Interviewer: Let's begin with the two chains. The target is a DUF4286 family protein from Gammaproteobacteria, possibly one domain of a longer protein: MKSGKKTQTAYLIAFTNPLPGKEDEYNQWYDKVHLKEVVAIDGFISGRRFKLAPHQMGGAEHQYRYMVMYEVESGKSKTIIEKLVATMPGMRIDPVVDLAESPNFLVESIGDRYLK
The starting binder is a 114-residue nanobody, numbered straight along the chain rather than by an antibody scheme: QVQLVESGGGLVQVGGSLRLSCVVSGSVDGIVYMGWYRQAPGKRREMVADIFNEDQLLYAGSVKGRFTISRDNAKKTSYLQMNNVKPEDTGVYYCRLLGLSSYWGQGTQVTVSS

Predicted structure:
């Protein structure tokens, strides 16, 4: 590649928990329905789900067991959030997820990937 | 400056009914849903009902068939009709609006007595 331009990356990171007794249904709904509906929104590139690993530094209590990381178009945070808000009322939201506390963060890269 | 103001809370006898209201003041750009949440003493705040639109309503299993959520878009008001209340329904009820921002009311106490 000729003096390549640095690739800017951005992510929407969201934490959720299943409702009590609904963990299997929550994971099926997330994997088979929700992830695809969100990634289909203009400005979303991909999505990947994570589960909290069993060992954490400091032994801190962790309120959330599940996380999703959506790659989104960089530099378009306002548009991304507006499209998500406009699209969500039409999505299928099963009664398996705890929406009361669902922290999410849209982040932009500010440096190059540092590789070992 | 958006505010959510709950009203209609109070004391109600087991098996009785109560209607909660939540009025939104101020301008809100984009609404994903409005909802009602409750917190019983010593417990986490839990979802009671969420309304995304007239065709998509979610209820906690413990209230399904007894509670009905609705909203009046013209009045920017959400309602929770609580029928056949049980002692387990006692708690502080919070209105929520999720949109570009997340808003919570200050809560209204509901106490179910025998």
């Amino acid at each position: 590649m000729k003096s390549g331009k640095k690739t800017q990356t951005a992510y929407l990171i969201a934490f959720t928990n299943p409702l009590p007794g609904k963990e299997d249904e929550y994971n099926q709904w997330y994997d088979k329905v929700h992830l695809k509906e969100v990634v289909a929104i203009d400005g979303f590139i991909s999505g990947r789900r994570f589960k909290l690993a069993p060992h954490q530094m400091g032994g801190a209590e962790h309120q959330y067991r599940y996380m999703v990381m959506y790659e989104v178009e960089s530099g378009k945070s306002k548009t991304i959030i507006e499209k998500l808000v406009a699209t969500m009322p039409g999505m299928r939201i099963d009664p398996v997820v705890d929406l009361a506390e669902s922290p999410n963060f849209l982040v932009e890269s500010i440096g190059d990937r540092y590789l070992k | 400056q958006v505010q959510l103001v709950e009203s209609g809370g109070g004391l109600v006898q087991v098996g009785g009914s109560l209607r909660l209201s939540c009025v939104v003041s101020g301008s809100v750009d984009g609404i994903v849903y409005m909802g009602w949440y409750r917190q019983a003493p010593g417990k986490r705040r839990e979802m009671v009902a969420d309304i995304f639109n007239e065709d998509q309503l979610l209820y906690a299993g413990s209230v399904k068939g007894r509670f009905t959520i609705s909203r009046d878009n013209a009045k920017k008001t959400s309602y929770l009709q609580m029928n056949n209340v049980k002692p387990e329904d006692t708690g502080v009820y919070y209105c929520r609006l999720l949109g570009l921002s997340s808003y919570w009311g200050q809560g209204t106490q509901v106490t179910v007595s025998s």

Interviewer: Where does the nanobody sit on the target?

Designer: On a helix and the loop that follows it. The target's Ile81, Glu82, Val85 and Met88 lie on the helix, Pro89 and Gly90 end it, and the loop runs from Met91 through Ile93, Asp94 and Pro95 to Asp98, Leu99 and Ala100. So the site offers greasy side chains, exposed backbone and some acidic charge. In the starting design, the binder's Leu100 in CDR3 packs against Ile81, Glu82 and Val85, while Val32 in CDR1 covers Val85 and Met88. In CDR2, Phe52 and Leu58 pack along the loop, and Asn53 and Gln56 hydrogen-bond to its backbone. Arg96 in CDR3 does the same at Leu99, and the framework's Arg44 forms salt bridges with Asp98 and Glu101.

Interviewer: How firm is all this?

Designer: It is all computed. The structures are models, and each verdict on binding is a forecast drawn from a modelled interface, not a measurement.

Interviewer: Take the double mutant Ile31→Leu with Arg96→Glu. Would it hurt the binder's grip on the target?

Designer: Yes, it is predicted to weaken binding, so the starting design remains the current lead. Ile31, in CDR1, only grazes the target's Val85 and Pro89. Arg96 hydrogen-bonds through its side chain to the backbone of Leu99. With both substitutions, the model settles on no reliable placement for either residue. Glutamate reverses the charge at 96 close to the target's acidic Asp98 and Glu101, a plausible reason for the loss, though the pair was not separated.

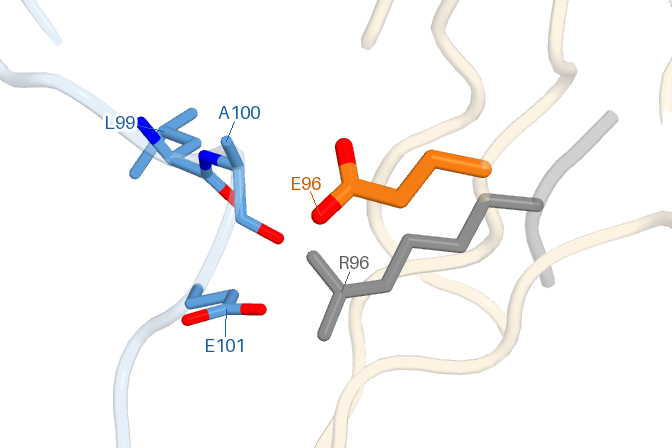
Arg96→Glu, with the old side chain in gray, the new one in orange and the target's Leu99, Ala100 and Glu101 in blue. Only one of the repeated predictions is pictured each time, with dashes for its possible hydrogen bonds; the text follows the consensus of the predictions, so the two can differ.

Interviewer: I was wondering whether Arg96→Thr, on its own, makes this a weaker binder.

Designer: Yes, a weaker binder, according to the prediction, and the lead is unchanged. This mutant isolates position 96. The arginine's hydrogen bond to the backbone of Leu99 has no dependable replacement in the model. Threonine is polar but much shorter and uncharged, so it probably can't do the arginine's job here.

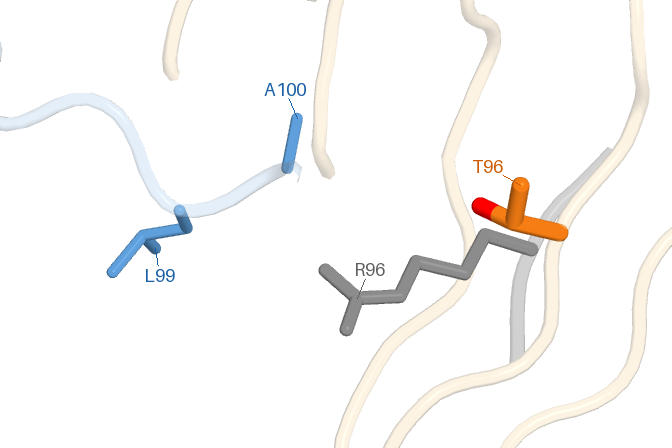
Arg96→Thr beside the target's Leu99 and Ala100.

Interviewer: Does Leu58→Pro represent an improvement in binding?

Designer: No, the prediction is a regression, and the starting design still leads. Leu58 sits in CDR2 and packs its side chain on the target's Ile93. The proline has no trustworthy position in the model. Proline is smaller and more rigid, so it likely covers the isoleucine less well.

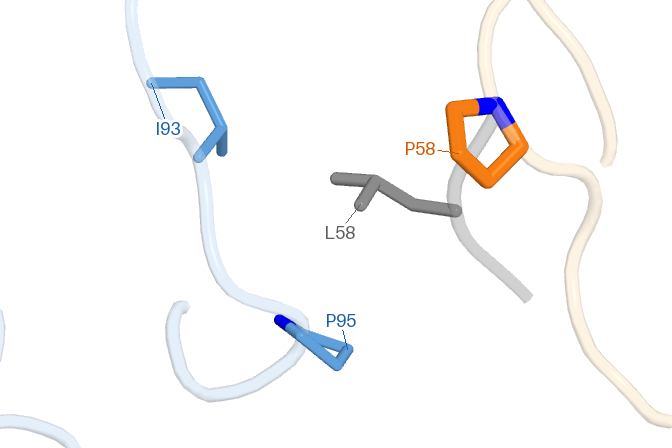
Leu58→Pro beside the target's Ile93 and Pro95.

Interviewer: How is binding affected by Leu100→Phe?

Designer: Positively, by prediction, and this mutant becomes the current lead. Residue 100 is in CDR3, and phenylalanine packs on the same three helix residues as leucine did: Ile81, Glu82 and Val85. Its larger aromatic face may simply fill that patch better. Elsewhere, Arg96 now also packs on Ala100 and hydrogen-bonds to its backbone, while Arg44 loses its salt bridge with Glu101 but keeps the one with Asp98.

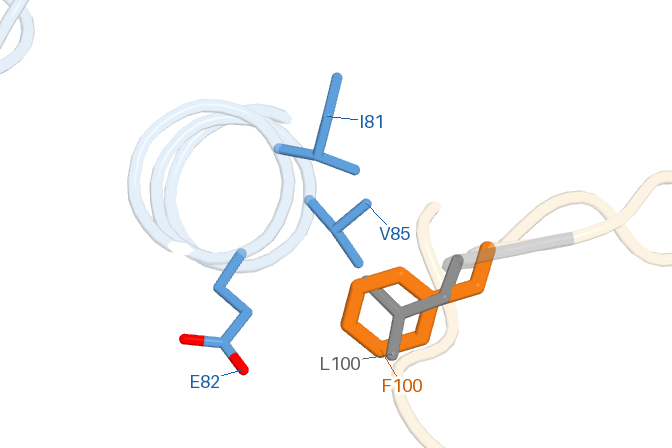
Leu100→Phe beside the target's Ile81, Glu82 and Val85.

Interviewer: Briefly: Val32→Met, Gln56→Tyr and Phe100→Val together, and binding?

Designer: Predicted to impair it, and by a large margin, so the Phe100 design stays in the lead. There, Val32 packs on Val85 and Met88, Gln56 hydrogen-bonds to the backbone of Ile93, and Phe100 covers its helix patch. None of the three replacements is placed with confidence. Valine offers much less surface than phenylalanine, and tyrosine lacks glutamine's amide, so either could contribute, but the mutant can't divide the blame.

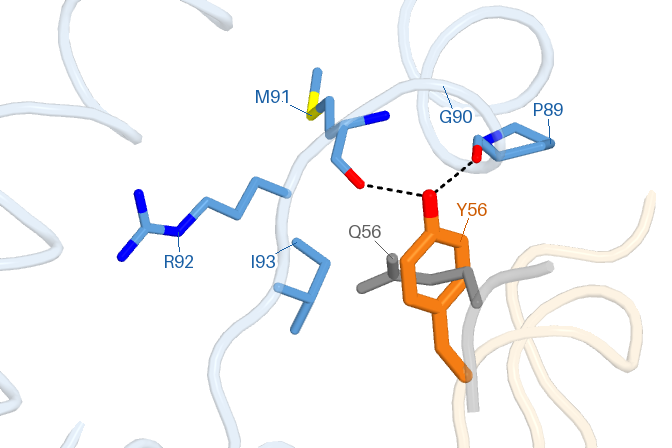
Gln56→Tyr beside the target's Pro89, Gly90, Met91, Arg92 and Ile93.

Interviewer: Back to position 96. Would Arg96→Tyr hurt the grip on the target?

Designer: Yes, weaker binding is expected, and the lead holds. Arg96 now hydrogen-bonds to the backbone of both Leu99 and Ala100 and packs on Ala100 as well. The model gives tyrosine no steady pose in its place. Tyrosine has size but no positive charge, and that charge may matter beside an acidic stretch of the target.

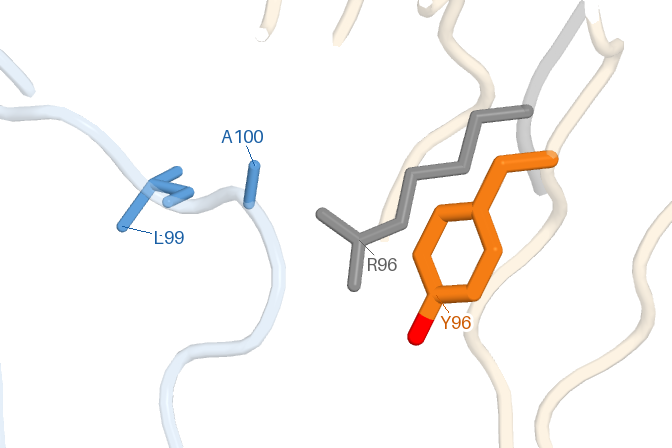
Arg96→Tyr beside the target's Leu99 and Ala100.

Interviewer: Could you tell me whether Tyr33→Phe plus Phe100→Asp makes a weaker binder?

Designer: Yes, a much weaker one in the prediction, so nothing is carried forward. Tyr33, in CDR1, packs on Leu99 and hydrogen-bonds to its backbone, and phenylalanine has no hydroxyl with which to keep that bond. Phe100 packs on Ile81, Glu82 and Val85. Neither new side chain is modelled reliably. Aspartate puts a small negative charge where a large aromatic ring was, next to the target's own Glu82, which looks unfavourable, but this mutant alone can't say which substitution costs more.

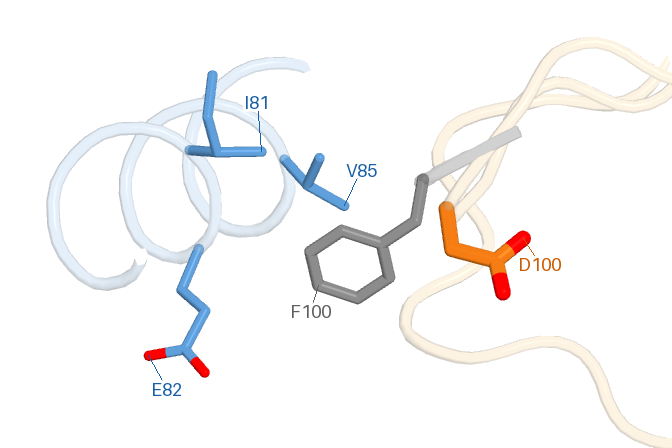
Phe100→Asp, laid onto the earlier design's pose, beside the target's Ile81, Glu82 and Val85.

Interviewer: Does the triple mutant Val32→Met, Tyr33→Lys and Gln56→Tyr represent an improvement?

Designer: No, a large regression is predicted, and the current lead stands. Val32's packing on Val85 and Met88, Tyr33's contacts with Leu99 and Gln56's hydrogen bond to the Ile93 backbone are all put at risk, and no replacement has a dependable position. Lysine swaps an aromatic ring for a flexible charge, which may suit Leu99 poorly. The three effects remain tangled.

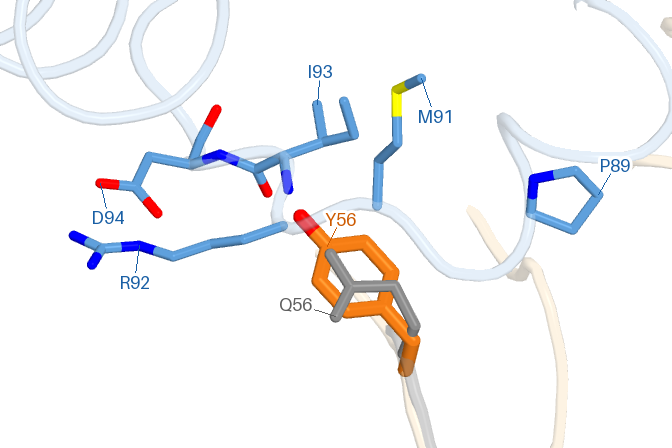
Gln56→Tyr, laid onto the earlier design's pose, beside the target's Pro89, Met91, Arg92, Ile93 and Asp94.

Interviewer: And Leu58→Tyr: how is binding affected?

Designer: Negatively, and strongly, in the prediction. The lead keeps Leu58, which now packs on Asp94 as well as Ile93. Tyrosine has no settled place there. It is bulkier and more polar than leucine, so this spot probably favours a compact, greasy side chain.

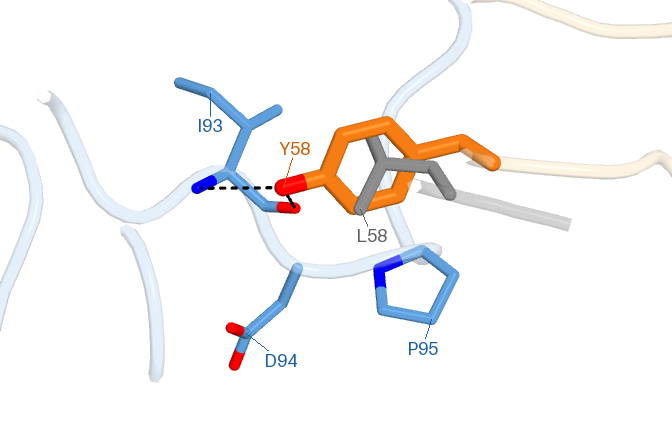
Leu58→Tyr beside the target's Ile93, Asp94 and Pro95.

Interviewer: Briefly: Asp50→Thr with Leu58→Arg, and binding?

Designer: Impaired, according to the prediction, so both substitutions are dropped. Asp50, in CDR2, makes only slight contact with Leu99, whereas Leu58 packs on Ile93 and Asp94. Both new residues are poorly defined in the model. Arginine might have been drawn to Asp94, but its charge is a poor match for Ile93, a likely part of the problem. The share due to Asp50→Thr is unknown.

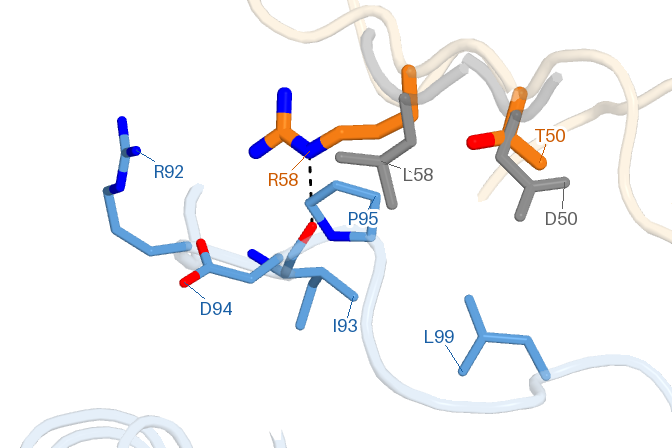
Leu58→Arg and Asp50→Thr beside the target's Arg92, Ile93, Asp94, Pro95 and Leu99.

Interviewer: Would Gln56→Asn hurt the binder's hold on the target?

Designer: No, it is predicted to improve it, and by a wide margin, so this mutant is the new lead. Gln56 made one hydrogen bond, to the backbone of Ile93. Asn56 makes them to the backbone of Pro89 and Met91 instead. The amide is retained on a shorter side chain, which seems to suit this backbone better. The gain comes even though Tyr33 loses its packing and hydrogen bond at Leu99, and Arg96 loses its hydrogen bond to Ala100.

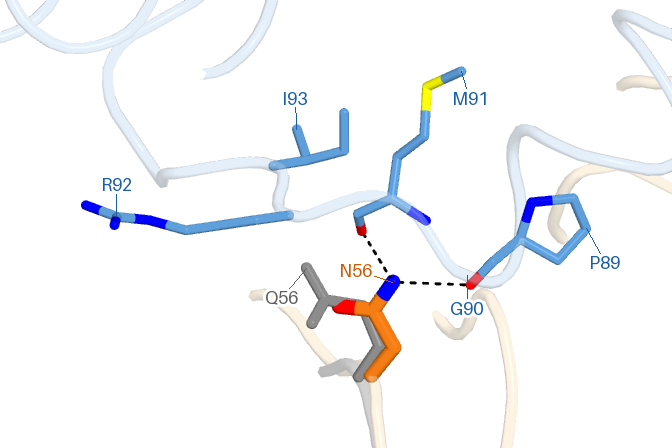
Gln56→Asn beside the target's Pro89, Gly90, Met91, Arg92 and Ile93.

Interviewer: I wonder whether Asn53→Thr, Asp55→Ser and Ser102→Asp together make a weaker binder.

Designer: Not weaker; stronger, by prediction, and all three are carried forward. In CDR2, Asn53 hydrogen-bonded to the Pro89 backbone, and Thr53 packs on Pro89 instead. Residue 55, also in CDR2, and residue 102, in CDR3, have no steady contact with the target before or after. Arg44 regains its salt bridge with Glu101. The contacts don't show which substitution earns the gain.

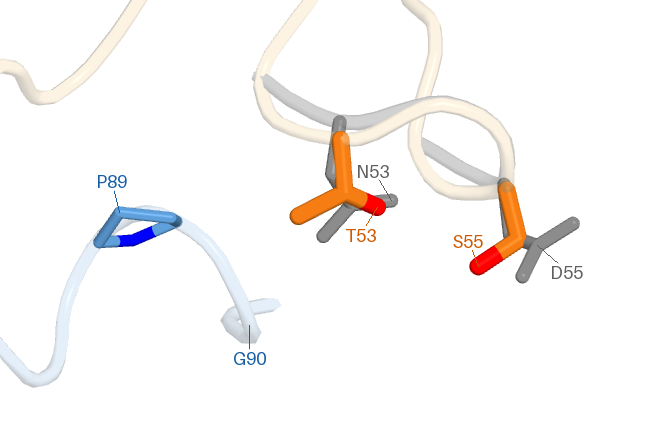
Asn53→Thr and Asp55→Ser beside the target's Pro89 and Gly90.

Interviewer: Then does Thr53→Asn, putting the asparagine back, represent an improvement?

Designer: No; binding is predicted to be neither better nor worse, so the lead keeps Thr53. Packing on Pro89 gives way to a hydrogen bond to its backbone, and the two appear to be worth about the same. That suggests the previous gain owes little to position 53 and more to Asp55→Ser, Ser102→Asp or both, by a route the contacts don't reveal.

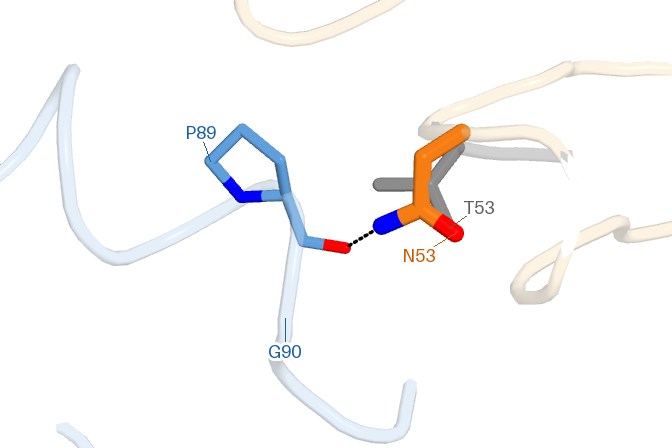
Thr53→Asn beside the target's Pro89 and Gly90.

Interviewer: How is binding affected by Asp50→Pro with Gly99→Val?

Designer: Negatively, and by a lot, in the prediction; the lead is unchanged. Asp50 touches Leu99 only lightly, and Gly99, in CDR3, just brushes Val85. The model can't place either new residue reliably. Few direct contacts are at stake, so the cause may lie in the loops themselves: proline is rigid, and valine adds bulk where glycine had none. The two aren't separated.

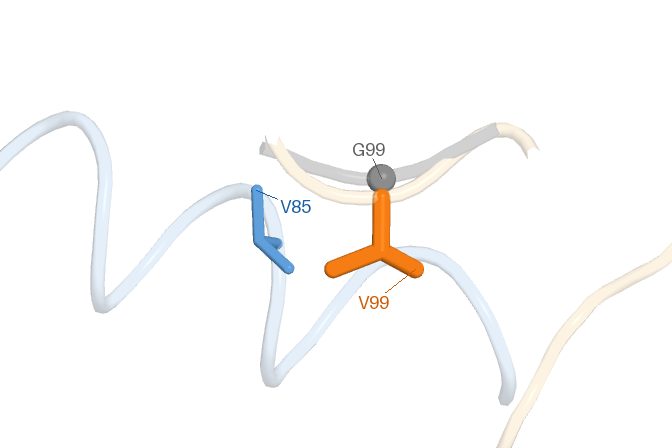
Gly99→Val, laid onto the earlier design's pose, beside the target's Val85.

Interviewer: Briefly: Leu58→Pro and Tyr59→Met, and binding?

Designer: Strongly impaired, the prediction says, so Leu58 and Tyr59 stay. Leu58 now packs on Ile93, Asp94 and Pro95, while its CDR2 neighbour Tyr59 merely skims Pro95. Neither replacement finds a firm position. Proline also lost out alone at 58, so it probably contributes here, but how much methionine adds is unclear.

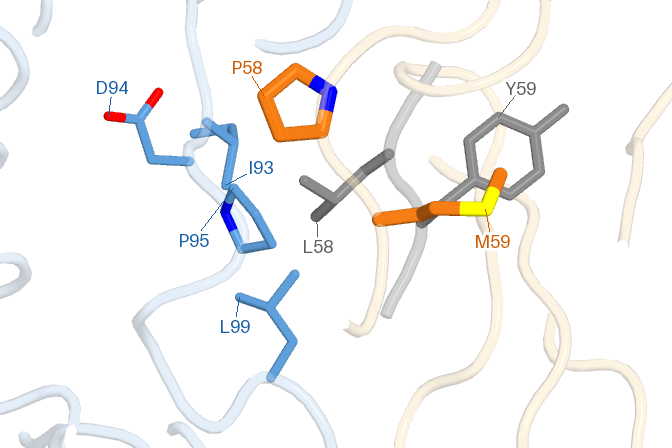
Leu58→Pro and Tyr59→Met, laid onto the earlier design's pose, beside the target's Ile93, Asp94, Pro95 and Leu99.

Interviewer: Would Tyr33→Phe with Phe100→Tyr hurt the grip on the target?

Designer: No, the pair is predicted to improve it, and it becomes the current lead. Tyr33 had only a faint contact with Leu99, and Phe33 has no steady one. Tyr100 packs on Ile81, Glu82 and Val85, just as Phe100 did. The listed contacts don't explain the gain; a hydroxyl on an otherwise similar ring may suit the mixed greasy and polar patch. Tyr33→Phe also appeared beside Phe100→Asp, so that earlier collapse points more towards the aspartate, though the rest of the design differed.

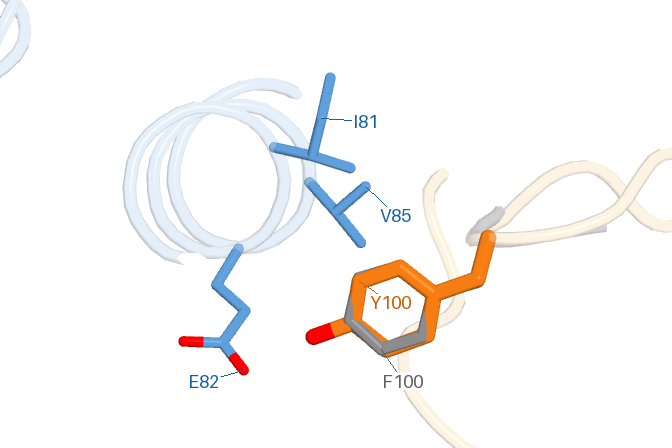
Phe100→Tyr beside the target's Ile81, Glu82 and Val85.

Interviewer: Where does that leave the design?

Designer: This last lead is the best overall, and it is predicted to bind far better than the starting nanobody. It carries Tyr33→Phe, Asn53→Thr, Asp55→Ser, Gln56→Asn, Leu100→Tyr and Ser102→Asp. Its sequence is: QVQLVESGGGLVQVGGSLRLSCVVSGSVDGIVFMGWYRQAPGKRREMVADIFTESNLLYAGSVKGRFTISRDNAKKTSYLQMNNVKPEDTGVYYCRLLGYSDYWGQGTQVTVSS

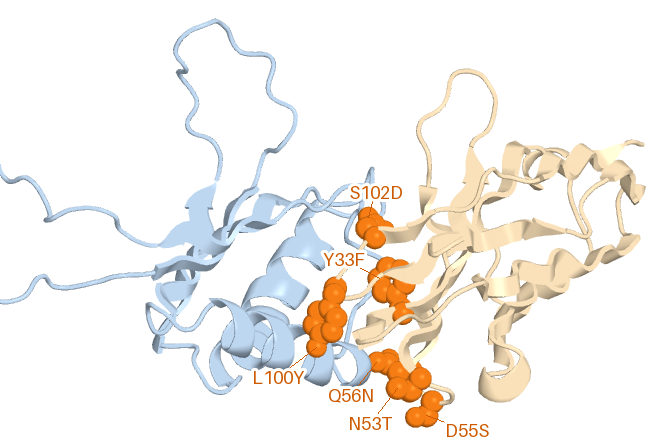
The whole final complex, with the target in pale blue, the binder in pale orange and the side chains that differ from the start as orange spheres.

Interviewer: So what does this target want from a binder?

Designer: The predictions favor a large aromatic at 100, over the helix patch of Ile81, Glu82 and Val85. Phenylalanine beat leucine there, and tyrosine did well alongside Tyr33→Phe; valine and aspartate appeared only in combinations that fared badly. At 56 they favor a short amide: asparagine, reaching the backbone of Pro89 and Met91, beat glutamine, while tyrosine sat in two failing groups.

Arginine is worth keeping at 96, beside Leu99 and the acidic residues, since threonine and tyrosine each lost alone and glutamate lost in a pair. Leucine is worth keeping at 58, against Ile93, Asp94 and Pro95: proline and tyrosine failed alone, and arginine failed in a pair. Position 53 is more forgiving, with threonine and asparagine about equal at Pro89.

Other advice is more tentative. Val32 covers Val85 and Met88, and methionine there was tried only in losing groups that also carried Gln56→Tyr. Arg44 pairs with Asp98 throughout, but was never varied. Changes at Asp50 and Gly99 are best approached with caution, although their separate effects are unknown. And the gain shared by Asp55→Ser and Ser102→Asp is a reminder that residues without a steady target contact can still matter in the prediction.